The target is a bacterial peptidase S24/S26A/S26B/S26C domain-containing protein.

Target sequence: MSEGSCGNEPFALRVLGDSMSPEFEEGHIIIIDPDGRAVSGAYVLAQMNGEYIFRQLHIENDRYYLKPLNANYPTLEISGFSDIHGVIVQRAGRRRSERKHYD

Starting nanobody sequence: QLQLVESGGGLVQPGGSLRLSCEASGFIDNLYPMYWYRQAPGKQRELVAFIVVDGLTYYADSVKGRFTISRDNAKNTVYLQMNSLRPEDTAIYYCVTMTLTDGDIREYWGKGTPVTVSS

This is the structural model for those sequences.
């Protein structure tokens, strides 16, 4: 992510792979707000061990987890909000009917 | 290999217009977001606009109402129509796309096309 230190602007990523299937399929486009509010249940872009990962945030008893929607992938624990680089606020696809907002 | 080639940059007077083009190759389909970024000397890169295949667009506040992004999905080409140009629009303009695989974000940048707005 070339703009992590100054990235207040949203950006769009083409999704490759299936870790967040079925909600986010390969070929979907996700819109990330670097300043978005990361709350439990939000979909987030996080960084772990130098690698970006796209997951659902789960917060329980002051512990922070990154949950895949595809059960073939592991749930991972993170240190906290400092590992979160943005919140997915929108999904797009081939047709406008695939648009979805995430609040 | 994804490759992005920009064209259309140049020298223009304040208040003028310029149209940038970016031709993409190596796309397997038309589902890649396409961006314009710019970088002025001594400044960080900044987002100008992006467009996705279904017509959804985003514009930075500094260019809203003056710049229009569009794409021709059949040609994998994105355009930036820049109107009412100002000296602060002087920058190298880059065509960009980005993908996310688990563990990896890949950014694909063109070489850039310089735009100078000067009287």
């Amino acid at each position: 992510m070339s703009e992590g230190s100054c990235g207040n602007e949203p950006f769009a990523l083409r999704v490759l792979g299936d870790s967040m299937s079925p909600e986010f399929e390969e070929g979907h486009i996700i819109i990330i707000d670097p300043d978005g509010r990361a709350v439990s249940g939000a979909y987030v872009l996080a960084q772990m061990n130098g690698e970006y990962i796209f997951r659902q945030l789960h917060i329980e008893n002051d512990r922070y987890y990154l949950k895949p929607l595809n059960a073939n992938y592991p749930t991972l624990e993170i240190s906290g909000f400092s590992d979160i680089h943005g919140v997915i606020v929108q999904r797009a696809g081939r047709r406008r009917s695939e648009r979805k907002h995430y609040d | 290999q994804l490759q992005l080639v920009e064209s259309g940059g140049g020298l223009v007077q304040p208040g003028g217009s310029l149209r940038l083009s970016c031709e993409a190759s190596g796309f397997i389909d038309n589902l890649y977001p396409m961006y314009w970024y710019r970088q002025a000397p001594g400044k960080q890169r900044e987002l100008v606009a992006f467009i996705v295949v279904d017509g959804l667009t985003y514009y930075a506040d500094s260019v809203k109402g003056r710049f229009t992004i569009s794409r021709d999905n059949a040609k994998n080409t994105v355009y930036l129509q820049m109107n009412s140009l100002r000296p602060e629009d002087t920058a190298i303009y880059y065509c960009v796309t980005m993908t996310l695989t688990d563990g990896d974000i890949r950014e694909y940048w063109g070489k850039g096309t310089p735009v100078t707005v000067s009287s």

All structures and outcomes here come from computation, not from experiment.

For the L31K/G55H/Y58R variant, predicted binding to the target deteriorates sharply. In the parent, here the starting nanobody, CDR1 Leu31 rests against target Gly27 and Arg94, and CDR2 Tyr58 hydrogen-bonds to target Glu9. The new lysine leaves Gly27, though its backbone bonds to target Arg14, and the new arginine drops the Glu9 bond. Binder position 55 stays marginal, while binder Phe50 loses its hold on target Phe11 and Ala12. Positive charge beside the target's arginines may contribute to the decline.

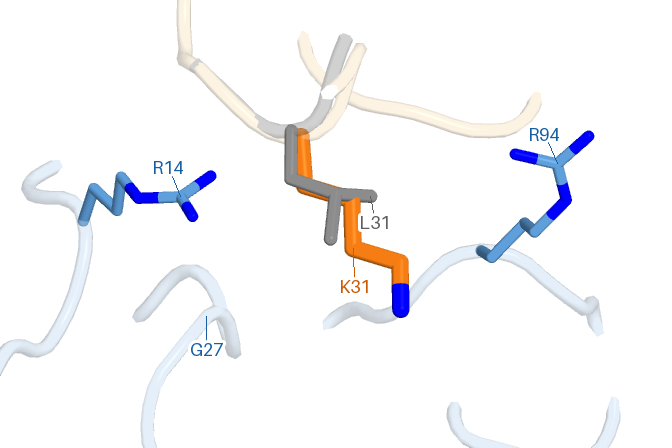
L31K beside target Arg14, Gly27 and Arg94, with the old side chain in gray, the new one in orange and target residues in blue. Dashes in these pictures mark polar contacts in a single prediction; the discussion ignores those that don't recur across predictions.

The likely effect of Y32I with D54G is that modelled binding gets much weaker. Binder Tyr32 lies against target Arg14, which isoleucine only grazes. Binder Asp54 contacts target Arg96 and forms a salt bridge with target Arg99, whereas glycine offers just a backbone hydrogen bond to Arg99. An aromatic ring and a carboxylate are both good partners for arginine, so either loss could matter.

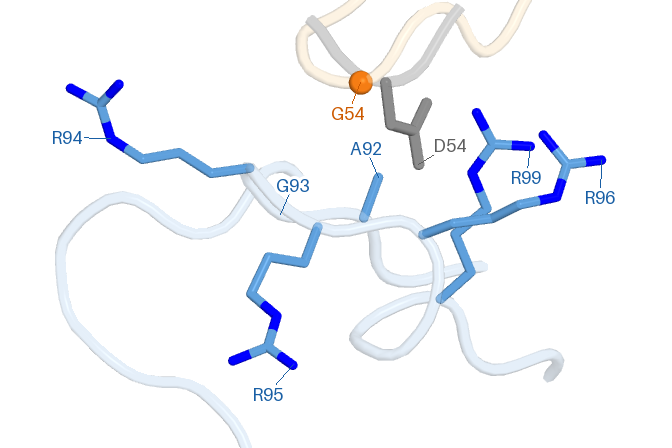
D54G beside the target stretch from Ala92 to Arg96, and Arg99.

If we introduce D54Q, Y58I and I105D, what we see is far looser predicted binding. The variant cannot be placed reliably on the target, so only the parent's contacts offer clues. Glutamine removes the charge that pairs with target Arg99, and isoleucine cannot hydrogen-bond to target Glu9 as tyrosine does. CDR3 Ile105 sits among target Leu13, Leu45 and Tyr52, a hydrophobic patch where burying an aspartate would probably be costly.

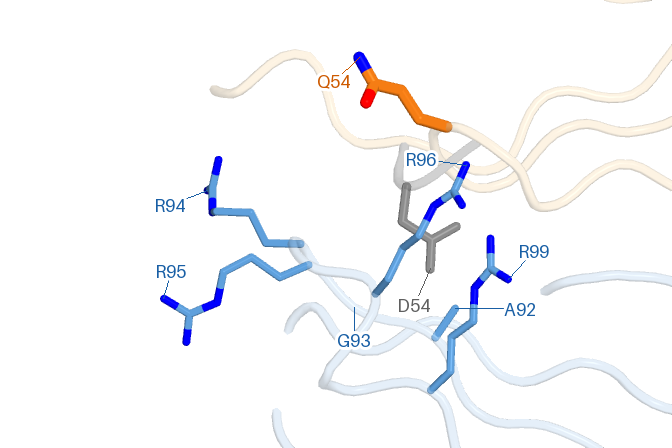
D54Q laid onto the parent's pose, near target Arg94, Arg96 and Arg99.

In silico, the affinity of the P33V/D54H/L56E/M98W variant declines steeply relative to the parent. Again no dependable complex emerges. In the parent, binder Pro33 nestles among target Ala12, Leu13, Arg14 and Ile29, binder Leu56 covers target Ile31, and binder Met98 lies on target Leu13. Altered shape, charge or bulk at these sites could each disturb the fit, as could losing the salt bridge from binder Asp54.

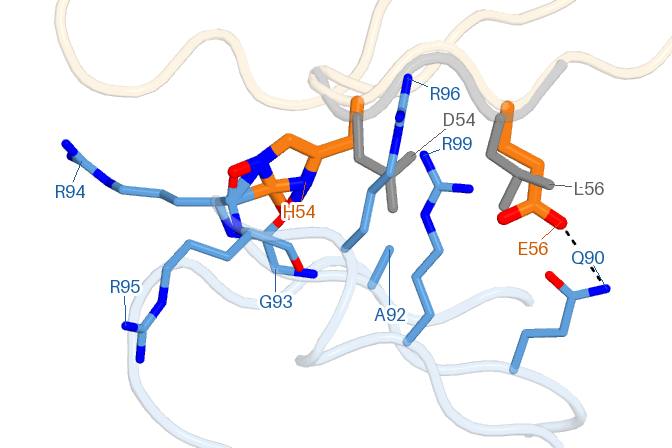
D54H and L56E with target residues including Gln90, Arg96 and Arg99.

In the L31I/Y35F/L56G/L100P variant, the computed interaction with the target is greatly weakened. Its placement is too uncertain to read new contacts. The parent's Leu100 touches target Leu13, Leu45 and Phe54, while its backbone pairs with those of target Arg14 and Leu16. Proline lacks the amide hydrogen that such pairing uses, making it a plausible culprit. However, Y35F also removes the hydroxyl that bonds to target Ala12, and L56G deletes a contacting side chain.

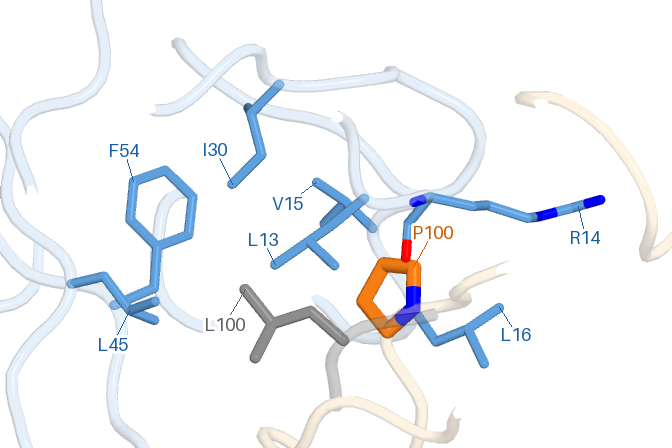
L100P laid onto the parent's pose, with target Leu13, Arg14, Leu16, Leu45 and Phe54.

If I had to sum up the prediction for M98K with T101S in a word, it would be "better". Binder Lys98 lies on target Leu13 and pairs with the backbone of target Arg14 just as methionine does, presumably because lysine's long hydrocarbon stem can fill the same role. Binder position 101 only brushes target Leu16 and Tyr52, before and after. The contacts do not explain the gain. This variant becomes the parent.

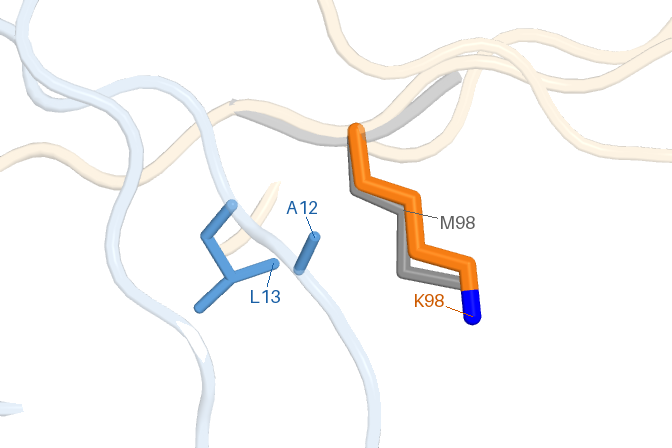
M98K next to target Ala12 and Leu13.

For the I28D/L31W/P33N/T99G variant, binding is predicted to deteriorate badly. Binder Asn33 hydrogen-bonds to the backbone of target Ala12 but gives up proline's contact with target Leu13 and Arg14. Binder Trp31 and Gly99 hardly reach the target, and the already peripheral position 28 loses touch. Binder Asp29 also switches its salt bridge from target Arg14 to Arg94. Together these changes suggest a slackened grip around Arg14.

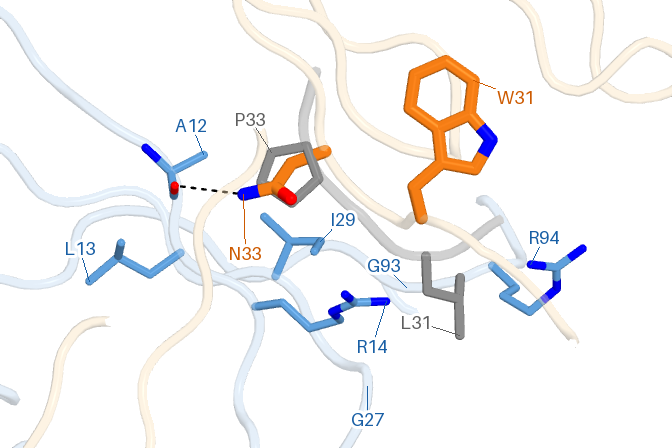
P33N and L31W with target Ala12, Leu13, Arg14, Gly27, Ile29 and Arg94.

The likely effect of L56Y with T99V is that computed binding gets neither stronger nor weaker. Binder Tyr56 keeps leucine's contact with target Ile31 and trades target Arg99 for Gln90. Binder Val99, similar in shape to threonine, still rests on target Arg14 and Leu16, which suggests that the threonine hydroxyl is dispensable. The parent is retained.

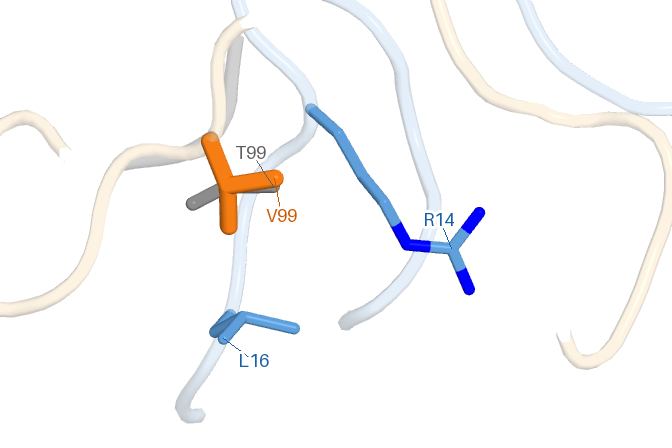
T99V alongside target Arg14 and Leu16.

If we introduce L31N, V52T and K98M, the prediction is for roughly steady binding. Binder Asn31 adds a hydrogen bond to the backbone of target Gly27 but leaves target Arg94. Binder Thr52 keeps target Ile29 and also reaches Ala92, while the restored Met98 makes the same contacts as lysine. These substitutions may each be neutral, or their effects may cancel. None is carried forward from this variant.

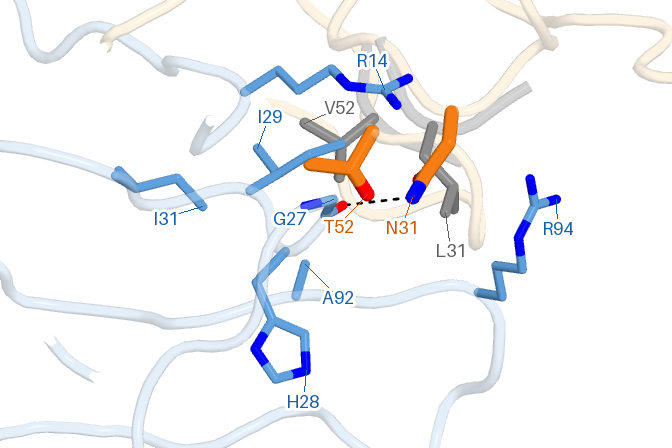
L31N and V52T with target Arg14, Gly27, Ile29, Ala92 and Arg94.

In silico, the D54S/L100D variant's affinity falls far below the parent's. Binder Asp100 preserves the backbone pairing and the contact with target Leu13, but no longer reaches target Leu45 or Phe54. Nearby, binder Gly103 loses its backbone bond to target Tyr52, and in CDR2, Ser54 cannot form the salt bridge with target Arg99. Backbone pairing at position 100 apparently cannot make up for these combined losses.

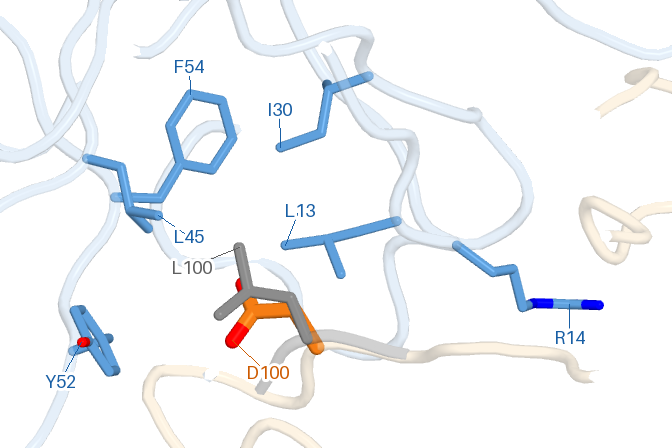
L100D among target Leu13, Arg14, Leu45, Tyr52 and Phe54.

In the V53G/K98P variant, the modelled interaction is severely weakened. No trustworthy arrangement of the two proteins is found. The parent's Val53 merely skims target Ile29, Gly93 and Arg94, whereas its Lys98 pairs with the backbone of target Arg14. Proline's rigid ring may distort this stretch of CDR3, although extra flexibility from glycine in CDR2 could also hurt.

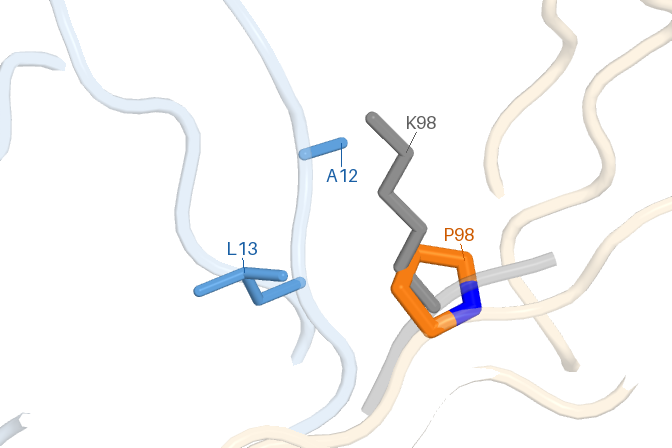
K98P next to target Ala12 and Leu13.

Summed up briefly, the prediction for L31Q with D102Y is "much worse". Binder Gln31 gains hydrogen bonds to target Arg94 and the backbone of target Gly27. Binder Asp102, however, bonds to target Ser19 and forms a salt bridge with target Arg55, and the tyrosine replacing it finds no lasting partner. Binder Thr99 and Leu100 also slip off target Leu16 and Phe54, respectively. Losing the acid seems the likelier cause.

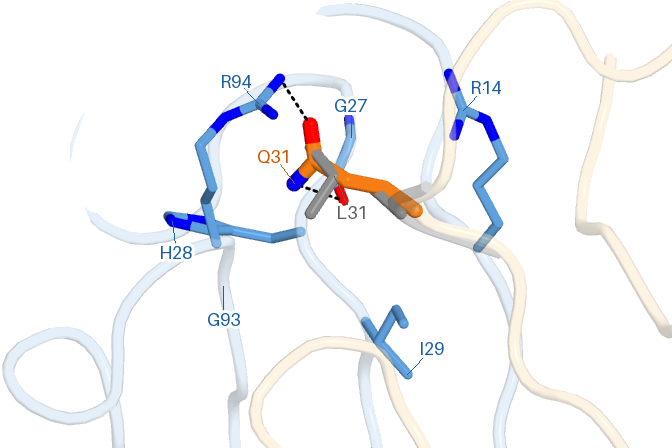
L31Q with target Arg14, Gly27, Ile29 and Arg94.

For the Y32F/L56A/D102F variant, binding is expected to deteriorate greatly. With no reliable model of the complex, we must reason from the parent. Phenylalanine at binder position 102 cannot reproduce aspartate's polar bonds to target Ser19 and Arg55, and alanine at 56 offers less surface to target Ile31. Y32F keeps the ring that meets target Arg14 and looks milder, but its effect cannot be separated.

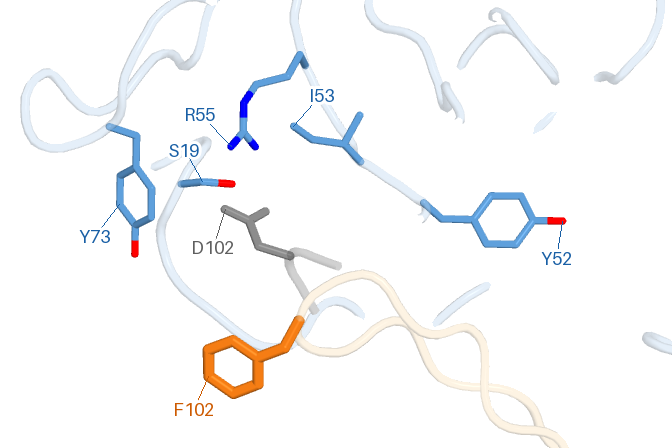
D102F near target Ser19, Tyr52, Arg55 and Tyr73.

The likely effect of N30G, L31N and R106N is that predicted binding gets stronger. Binder Asn31 keeps leucine's backbone bond to target Arg14 and its contact with target Arg94, and now also touches target Ile29 and hydrogen-bonds to the backbone of target Gly27. Binder Gly30 scarcely meets the target, and position 106 has no stable contact either way. Since L31N also appears in a neutral variant, context may matter: perhaps the neighbouring glycine helps the asparagine settle. All three substitutions pass into the new parent.

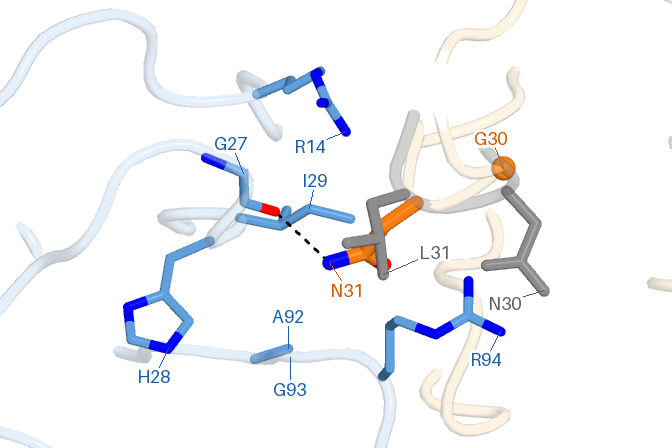
L31N and N30G with target Arg14, Gly27, Ile29, Gly93 and Arg94.

If we introduce Y58R and G103A, we see looser computed binding. Binder Arg58 touches target Pro10 as tyrosine does, and binder Ala103 retains the backbone bond to target Tyr52. Elsewhere, binder Ser101 loses target Leu16 while binder Asp102 gains a bond to target Ser19. These small shifts do not clearly account for the decline.

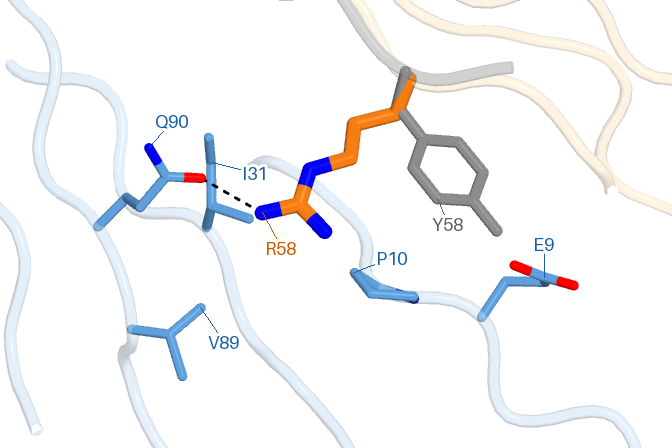
Y58R near target Glu9, Pro10, Ile31 and Gln90.

In silico, the F50I/K98L variant's affinity declines relative to the parent. Binder Leu98 reproduces lysine's contacts with target Leu13 and Arg14. The clearer change is in CDR2, where Phe50 lies against target Phe11 and Ala12 but the smaller isoleucine only grazes target Pro10 and Phe11. The aromatic ring probably supplies reach that isoleucine lacks.

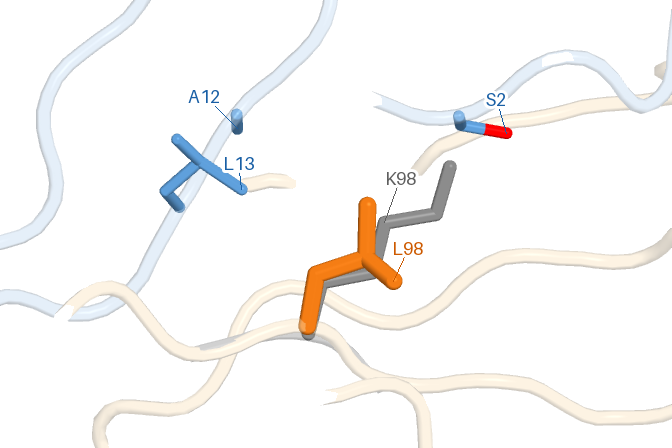
K98L with target Ser2, Ala12 and Leu13.

In the V52I/V53P/T99V/D102E variant, the predicted interaction with the target is strengthened. Binder Ile52 spans target Ile29 and Ile31, where valine reaches only the former, and binder Pro53 contacts target Ile29 in place of Arg94. Binder Val99 keeps threonine's partners. Binder Glu102 retains the salt bridge with target Arg55 and also engages target Ser19 and Tyr73. Fuller hydrophobic coverage and a longer acid are both plausible contributors, and all four substitutions are kept.

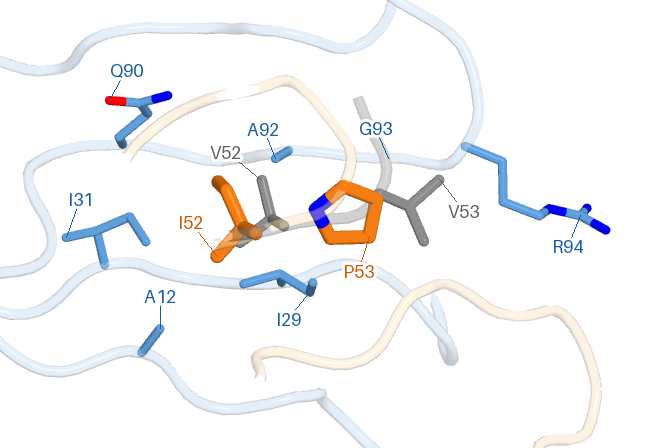
V52I and V53P with target Ala12, Ile29, Ile31, Ala92 and Arg94.

This variant is the best overall, with predicted binding far better than that of the starting nanobody. It carries N30G, L31N, V52I, V53P, M98K, T99V, T101S, D102E and R106N.

Final sequence: QLQLVESGGGLVQPGGSLRLSCEASGFIDGNYPMYWYRQAPGKQRELVAFIIPDGLTYYADSVKGRFTISRDNAKNTVYLQMNSLRPEDTAIYYCVTKVLSEGDINEYWGKGTPVTVSS

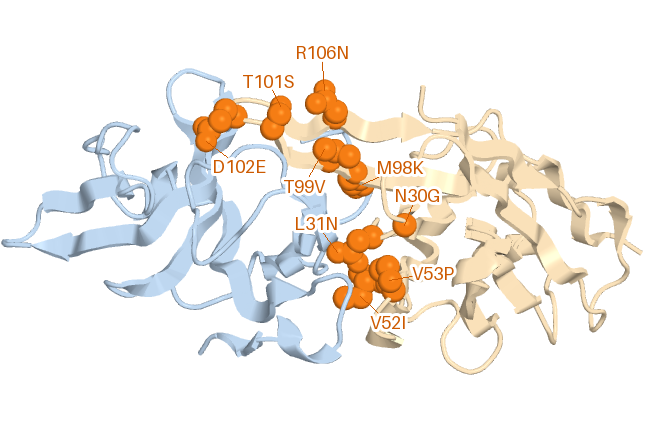
The whole final complex, with the target in pale blue, the binder in pale orange and side chains that differ from the start as orange spheres.

The predictions favor a binder whose CDR3 backbone pairs with target Arg14 and Leu16 through positions 98 and 100, and with target Tyr52 through position 103. Around that pairing, they favor hydrophobic side chains: binder Leu100 and Ile105 on the patch around target Leu13, and binder Pro33, Ile52, Pro53 and Leu56 across target Ile29 and Ile31. Aromatic rings at binder positions 32, 35, 50 and 58 line the target from Glu9 to Arg14. Acids at binder positions 29, 54 and 102 meet target Arg14, Arg99 and Arg55, respectively, and binder Asn31, beside Gly30, bonds to the backbone of target Gly27. There appears to be room for methionine or lysine at binder position 98, threonine or valine at 99, and tyrosine at 56.

Because every variant combines substitutions, these individual preferences remain inferences. Taken together, the predictions argue against removing the binder's acids at 54 or 102, placing proline at 98 or 100, putting charge at 100 or 105, and replacing Pro33 or the aromatic rings that face the target.